A lysine set among helical leucines marks this site on the target, a bacterial UPF0033 domain-containing protein. The binder is an antibody Fv. Each variant's structure and its shift in binding are computed predictions, not measurements.

Target: MPADIHCDAELDASGLNCPLPLLKAKLELNRLASGQVLKVIATDAGSQRDFRAFAELAGHQLLREEADQGQYRYWLRKK

Starting design: VH: QVQLQESGPGLVKPSETLSLTCTVSGFLIEYYFWHWVRQAPGKGLEWLGVITYNGFTIYNTPFTSRLTISVDTSKNQFSLKLSSVTAADTAVYYCARQDIDDNYHWGQGTLVTVSS VL: EIVLTQSPDFQSVTPKEKVTITCRASQSVYKTLHWYQQKPDQSPKLLIKHTNELLSGIPSRFSGSGSGTDFTLTINSLEAEDAATYYCQQSFNFHWTFGQGTKLEIK

In silico complex, binder last:
Amino acid sequence: MPADIHCDAELDASGLNCPLPLLKAKLELNRLASGQVLKVIATDAGSQRDFRAFAELAGHQLLREEADQGQYRYWLRKK
Amino acid sequence: QVQLQESGPGLVKPSETLSLTCTVSGFLIEYYFWHWVRQAPGKGLEWLGVITYNGFTIYNTPFTSRLTISVDTSKNQFSLKLSSVTAADTAVYYCARQDIDDNYHWGQGTLVTVSS
Amino acid sequence: EIVLTQSPDFQSVTPKEKVTITCRASQSVYKTLHWYQQKPDQSPKLLIKHTNELLSGIPSRFSGSGSGTDFTLTINSLEAEDAATYYCQQSFNFHWTFGQGTKLEIK
């Protein structure tokens, strides 16, 4: 297993339907500085499309994406 | 490029409902955040609310009892209804698009006058 | 609600002077503060987003600074075309608020 990615903040968006995980993630990233990493936990499968699009449109780096048993996890480095 | 155009009646009677539609061209409505903002003559900008691409709404507190924002993705339109209007609701109404990186596009605005 | 208070409300200025407009937030908005220019009968135009990110096509004489609760828009060497009303706006949460506006006129 690669070493765990350091994260500067974590958002638990479990139980929230899209687009709320993305919306809350944007609010958390507003509090971070460039280069800092936000970990997001979500349970809505639609979050995969949303976070991939978010990273591309905003220029954030999606460092890692995990999915198992209805839980989705995203590590975003703020541009 | 994306274009936003407000449309609706320019004159509304007091106590009736103000109804406006914003038509979006150039992009599918489901990927952005869609705002309504107004500006009374000679006054500043006042945010009314936002609808998300999945239909979730947030309204400015003074308007929560009178304001409805809705989206029709099949027509690439989102709409505003403001009930029980008074002369204080006379304003230029703008629709605006926000993307996730705070890039904003504004419509040209439409004046709505509330008068008998 | 996050209240934004601009200063001054009005300023009459000579071309080529440096102009400073301030915006104070009632609570921290971190860097999520934006500046608009609005000319008569026009839609607001975004000049600067996220405190200091100058949008494409905006002249370099415009700059922004600050963080948290205190923000400044600077016009370095004012041009006649810069006569307009300027607003700050925060998007820290999805409940947008605007400052009351600062009107700039040319002497």
């Amino acid at each position: 297993m690669p070493a765990d990615i350091h994260c500067d903040a974590e958002l638990d968006a479990s139980g929230l339907n899209c687009p709320l995980p993305l919306l809350k993630a944007k609010l958390e990233l507003n509090r971070l500085a460039s280069g800092q990493v936000l970990k997001v936990i979500a349970t809505d499968a639609g979050s995969q499309r949303d976070f991939r699009a978010f990273a591309e449109l905003a220029g954030h780096q999606l460092l890692r994406e995990e999915a198992d048993q209805g839980q989705y996890r995203y590590w975003l480095r703020k541009k | 490029q994306v274009q936003l155009q407000e449309s609706g009646p320019g004159l509304v009677k007091p106590s009736e409902t103000l109804s406006l539609t914003c038509t979006v061209s150039g992009f599918l409505i489901e990927y952005y955040f869609w705002h309504w903002v107004r500006q009374a003559p000679g006054k500043g900008l006042e945010w009314l609310g936002v609808i998300t691409y999945n239909g979730f709404t947030i309204y400015n507190t003074p308007f929560t009892s009178r304001l409805t924002i809705s989206v029709d993705t099949s027509k690439n339109q989102f709409s505003l209804k403001l009930s029980s209007v008074t002369a204080a609701d006379t304003a230029v109404y703008y629709c605006a698009r926000q993307d996730i990186d705070d890039n904003y596009h504004w419509g040209q605005g439409t004046l709505v006058t509330v008068s008998s | 609600e996050i209240v934004l208070t601009q200063s001054p409300d009005f300023q009459s200025v000579t071309p080529k002077e440096k102009v400073t407009i301030t915006c104070r937030a009632s609570q921290s908005v971190y860097k999520t503060l934006h500046w608009y220019q609005q000319k008569p009968d026009q839609s607001p135009k975004l000049l600067i987003k996220h405190t200091n990110e100058l949008l494409s096509g905006i002249p370099s004489r415009f700059s922004g600074s600050g963080s948290g609760t205190d923000f400044t828009l600077t016009i370095n060497s004012l041009e006649a075309e810069d006569a307009a009303t300027y607003y700050c706006q925060q998007s820290f949460n999805f409940h947008w608020t605007f400052g009351q506006g600062t009107k700039l006129e040319i002497k």

Numbering is sequential along each chain; binder residues are labelled heavy or light, and all others belong to the target. At the start, that lysine, K26, forms a salt bridge with heavy D102, while heavy I100 lies against L22, K26, F54 and L57. Light-chain aromatics cover L23, L27, N30 and R31.

## Variant 1: heavy 56

Once heavy F56→L is introduced, the predicted interaction persists about unaltered. Leucine rests on L20 as the ring did, suggesting that either hydrophobic side chain serves. The starting design stays.

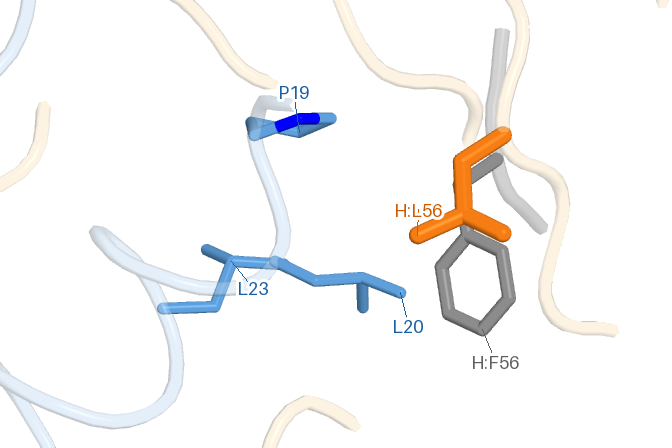
Heavy F56→L, with the old side chain gray, the new one orange and target P19, L20 and L23 blue. In every panel, a dashed line is a polar contact in that particular model; the discussion ignores those that don't recur across predictions.

## Variant 2: heavy 33 and 54

Introducing heavy F33→H + heavy N54→D sharply lowers predicted affinity. Heavy F33 covered L23 and heavy N54 hydrogen-bonded to the C18 backbone, but the variant cannot be placed reliably. A polar ring beside leucine or a charge beside the backbone could be responsible.

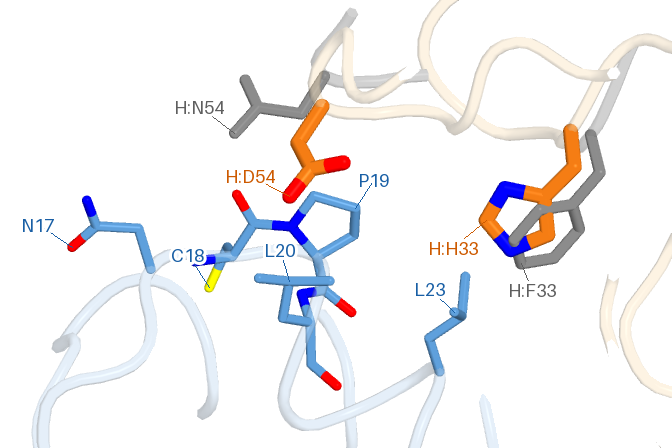
Heavy F33→H + heavy N54→D, overlaid on the earlier pose, with target N17, C18, P19, L20 and L23.

## Variant 3: heavy 53, light 94

What heavy Y53→F + light F94→R does to modelled binding is weaken it greatly, leaving no dependable pose. Heavy Y53 only grazed R49 and D50, whereas light F94 covered L23 and L27. Putting a charge against those leucines seems the likelier cost.

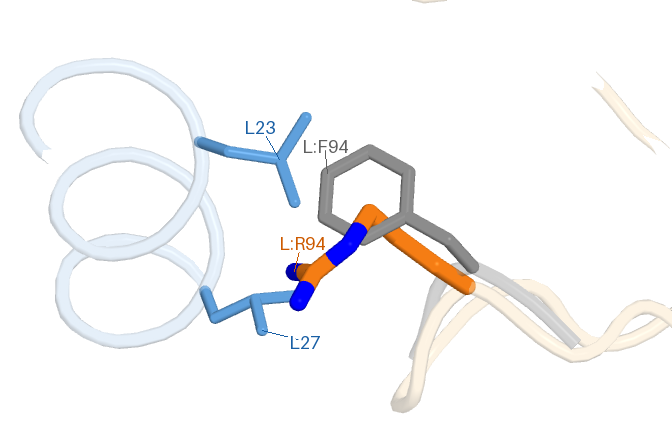
Light F94→R, overlaid on the earlier pose, with target L23 and L27.

## Variant 4: heavy 53, light 93

If heavy Y53→A + light N93→E is introduced, binding is predicted to improve greatly. Heavy A53 just brushes P19, and light 93 remains at the fringe of L27. Elsewhere, heavy Y31 reaches D50 and heavy F33 adds K26 and L27, while heavy N54 and heavy I100 lose hydrogen bonds to C18 and K26, respectively. Removing tyrosine's bulk may let the binder resettle, though neither change is tested alone. Both carry forward.

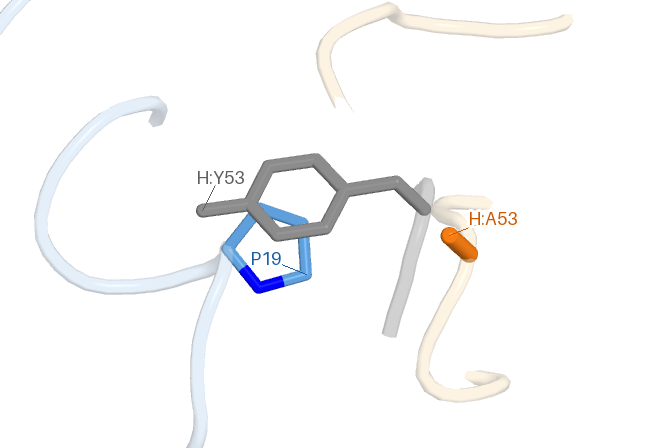
Heavy Y53→A near target P19, with the old binder overlaid on the new pose.

## Variant 5: heavy 33, light 32

Swap in heavy F33→W + light T32→Q and the design ends up a weaker predicted binder. Light Q32 adds a hydrogen bond to its N30 contact, but heavy W33 loses L27, and heavy N54 parts from N17 and C18. The larger ring may fit poorly between its neighbours.

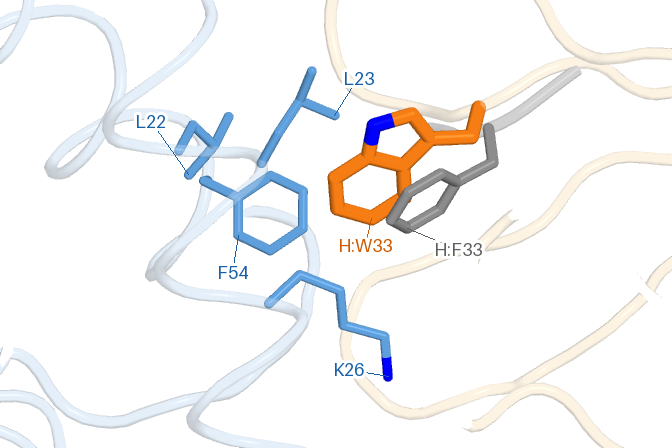
Heavy F33→W with target L22, L23, K26 and F54, the old binder overlaid on the new pose.

## Variant 6: light 92 and 94

Adding light F92→Y + light F94→E is expected to make binding weaker. Tyrosine preserves the contacts with N30 and R31. Light F94 lay against K24 and L27, and glutamate retains only L27, so a charge on this hydrophobic surface is again the suspect.

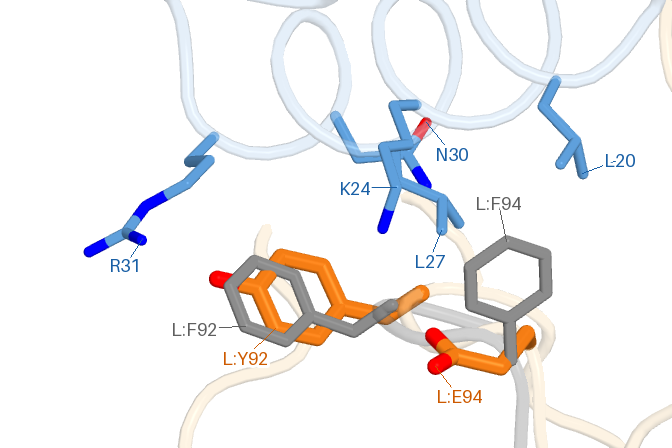
Light F92→Y + light F94→E with target L20, K24, L27, N30 and R31.

## Variant 7: heavy 33, light 92

Once heavy F33→V + light F92→Y is introduced, the modelled interaction weakens severely, and the pose becomes uncertain. Light Y92 kept its contacts in variant 6, which points toward valine, probably too short to span L23, K26 and L27 as heavy F33 does.

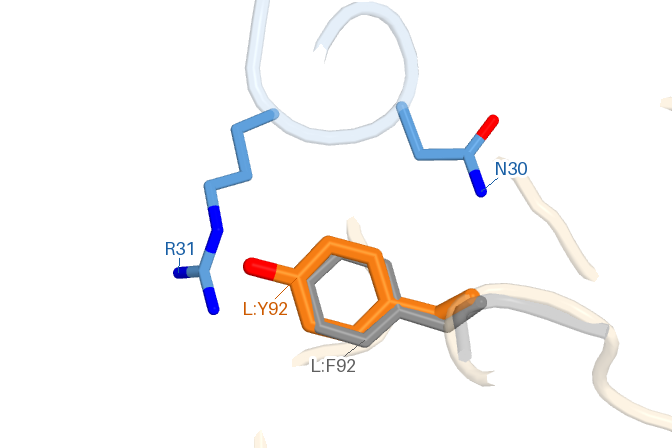
Light F92→Y, overlaid on the earlier pose, with target N30 and R31.

## Variant 8: heavy 100, light 92

Introducing heavy I100→V + light F92→N lowers predicted affinity. Valine still meets F54 and L57, but light N92 loses the backbone hydrogen bond to N30 and only skims L27 and R31. Heavy Y31 and heavy F33 also shed contacts, suggesting a looser fit overall.

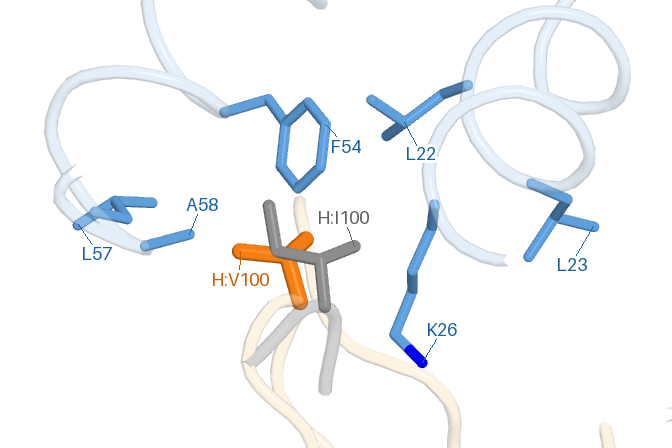
Heavy I100→V with target L22, L23, K26, F54, L57 and A58.

## Variant 9: heavy 30

What heavy E30→R does to predicted binding is strengthen it. Glutamate hardly reached P19 and R49, whereas arginine forms a salt bridge with D50. That pairing apparently outweighs both the nearby positive charge of R49 and the loss of the bridge from heavy D101 to K79. The change is kept.

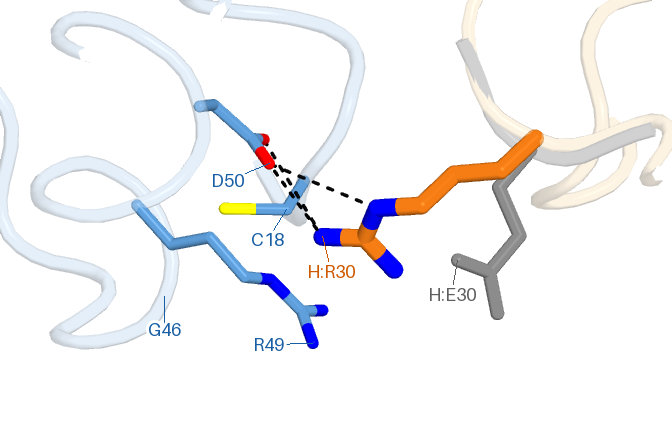
Heavy E30→R with target C18, G46, R49 and D50.

## Variant 10: heavy 100, light 96

If heavy I100→L + light W96→L is introduced, computed binding improves. Heavy L100 keeps F54 and L57 and adds K26, and heavy D101 regains its bridge to K79. Leucine branches farther from the backbone, which may suit this patch. Light 96 makes no lasting target contact before or after, but could act indirectly. Both changes carry forward.

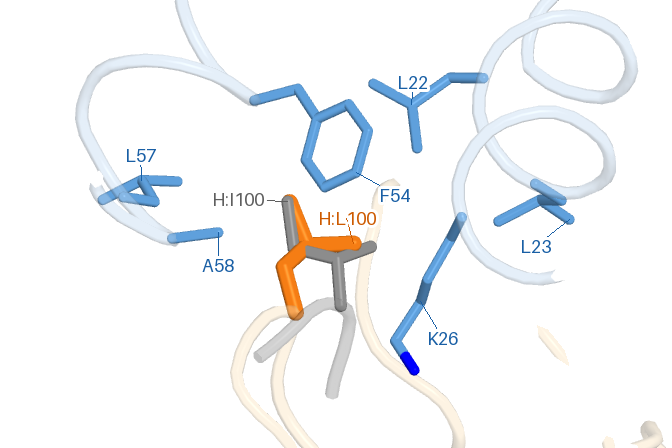
Heavy I100→L with target L22, L23, K26, F54, L57 and A58.

## Variant 11: light 30 and 32

Swap in light Y30→E + light T32→Q and predicted binding ends up weaker. Light 32 still meets N30, but light E30 scarcely reaches N30 and R31, which tyrosine covered. An opposite charge near R31 seems a poor substitute for the ring's broad surface.

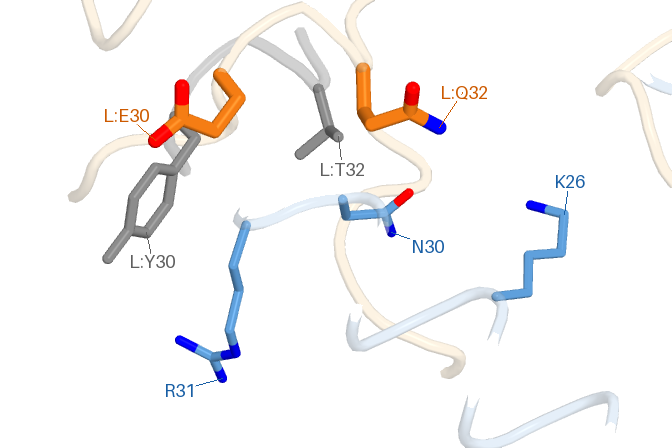
Light Y30→E + light T32→Q with target K26, N30 and R31.

## Variant 12: light 92 and 93

Adding light F92→V + light E93→N is expected to make little difference to binding. Valine keeps the backbone hydrogen bond to N30 but gives up the ring's packing against N30 and R31. Light 93 goes from grazing L27 to hydrogen-bonding with R31, perhaps compensating. The best design so far stands.

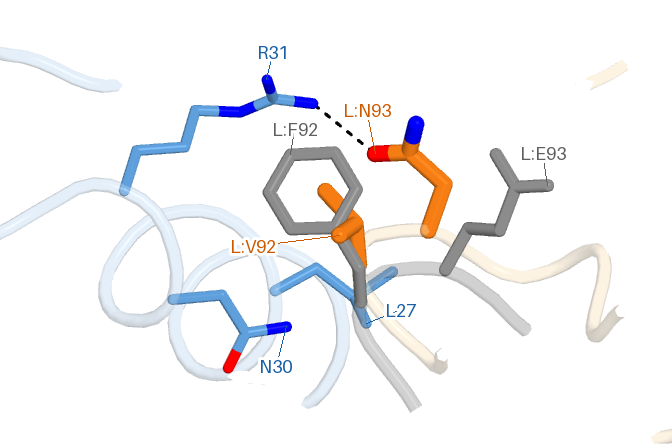
Light F92→V + light E93→N with target L27, N30 and R31.

## Variant 13: light 30 and 93

Once light Y30→D + light E93→Y is introduced, the predicted interaction weakens drastically, with no trustworthy placement. Aspartate removes the ring covering N30 and R31, a plausible cause, although new bulk at light 93, previously marginal to L27, may contribute.

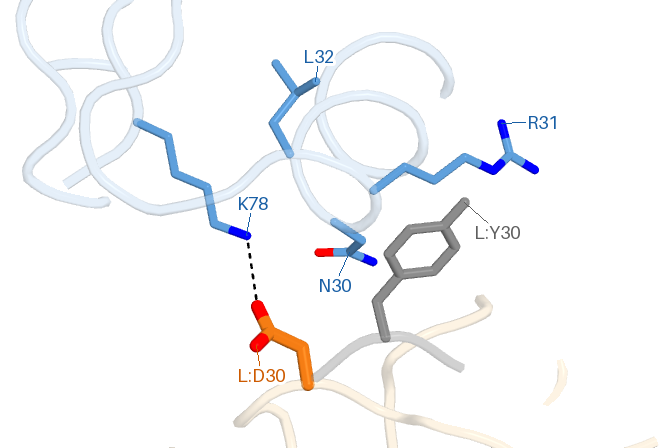
Light Y30→D with target N30, R31, L32 and K78.

## Variant 14: heavy 29, light 93

Introducing heavy I29→G + light E93→N raises predicted affinity. The contacts do not explain why: heavy 29 has no persistent target contact in either form, and light 93 still only brushes L27. Glycine might let the loop bearing heavy R30 and heavy Y31 adjust. Both changes are kept, returning light 93 to its starting residue.

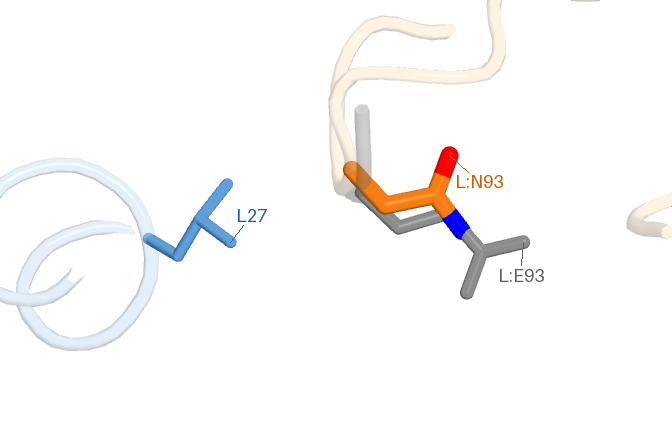
Light E93→N with target L27.

## Variant 15: heavy 54, light 30

What heavy N54→R + light Y30→D does to modelled binding is weaken it greatly. Heavy 54 trades its hold on P19 for a glancing contact with C18, and light D30 largely withdraws from N30 and R31. Lost packing at both edges of the site probably matters.

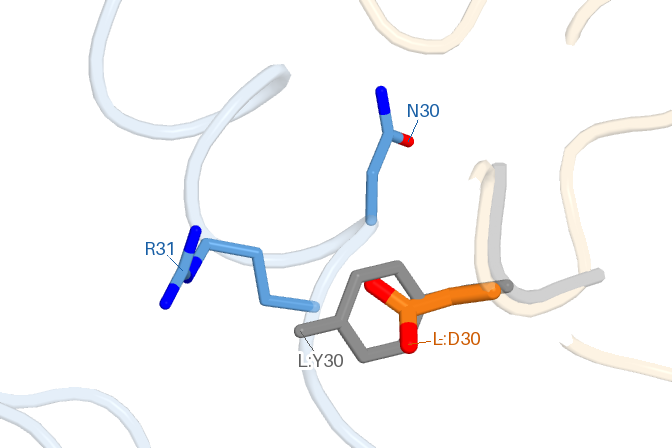
Light Y30→D with target N30 and R31.

## Variant 16: heavy 30 and 31

If heavy R30→L + heavy Y31→E is introduced, binding is predicted to weaken sharply. Heavy L30 loses the D50 salt bridge and merely skims C18. Heavy Y31 lay against L22, D50, A53 and L57 and hydrogen-bonded to D50; glutamate only grazes L57. D50 thus loses both partners and may repel the new acid.

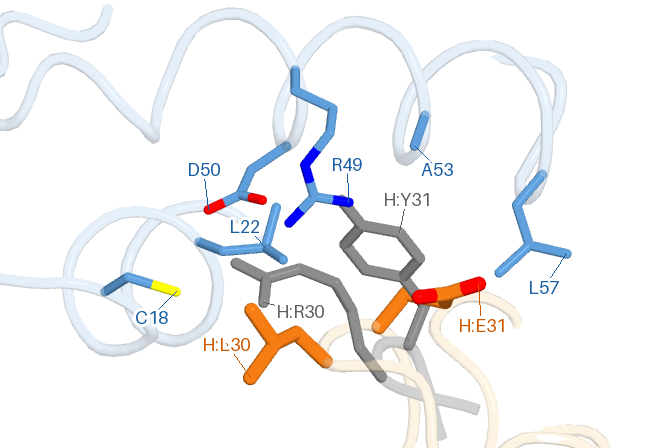
Heavy R30→L + heavy Y31→E with target C18, L22, R49, D50, A53 and L57.

## What the target wants

The best design overall is variant 14, predicted to bind far better than the start. It carries heavy I29→G + heavy E30→R + heavy Y53→A + heavy I100→L + light W96→L.

Final design: VH: QVQLQESGPGLVKPSETLSLTCTVSGFLGRYYFWHWVRQAPGKGLEWLGVITANGFTIYNTPFTSRLTISVDTSKNQFSLKLSSVTAADTAVYYCARQDLDDNYHWGQGTLVTVSS VL: EIVLTQSPDFQSVTPKEKVTITCRASQSVYKTLHWYQQKPDQSPKLLIKHTNELLSGIPSRFSGSGSGTDFTLTINSLEAEDAATYYCQQSFNFHLTFGQGTKLEIK

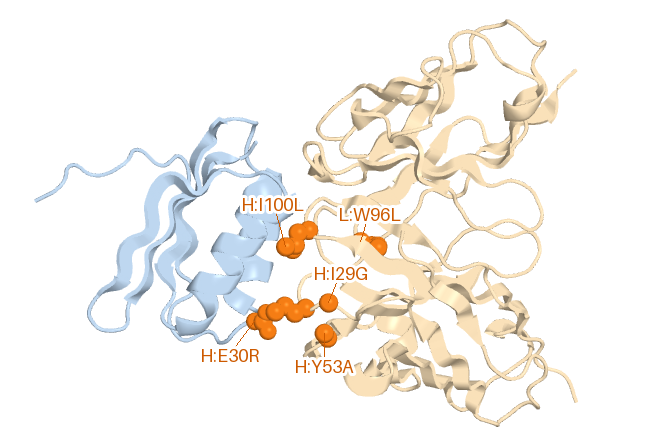
The final complex, with the target pale blue, the binder pale orange and side chains that differ from the start as orange spheres.

The predictions favor a hydrophobic centre: heavy L100 against K26, F54 and L57, heavy F33 over L23 and K26, and light F94 over L23 and L27. Around it, they favor heavy R30 and heavy Y31 at D50, the acids heavy D101 and heavy D102 at K79 and K26, and the ring of light Y30 across N30 and R31.

There is some latitude at heavy 56, which accepts leucine, and at light 92, where valine keeps the backbone hydrogen bond when paired with light N93. Smaller residues at heavy 29, heavy 53 and light 96 accompany predicted gains, though none is tested alone.

The predictions argue against charges at light 94, acids at light 30 or heavy 31, charged replacements for heavy N54, and histidine, valine or tryptophan at heavy 33. All of these warnings come from paired changes, so the firmest are those that recur with different partners, particularly at heavy 33, light 30 and light 94.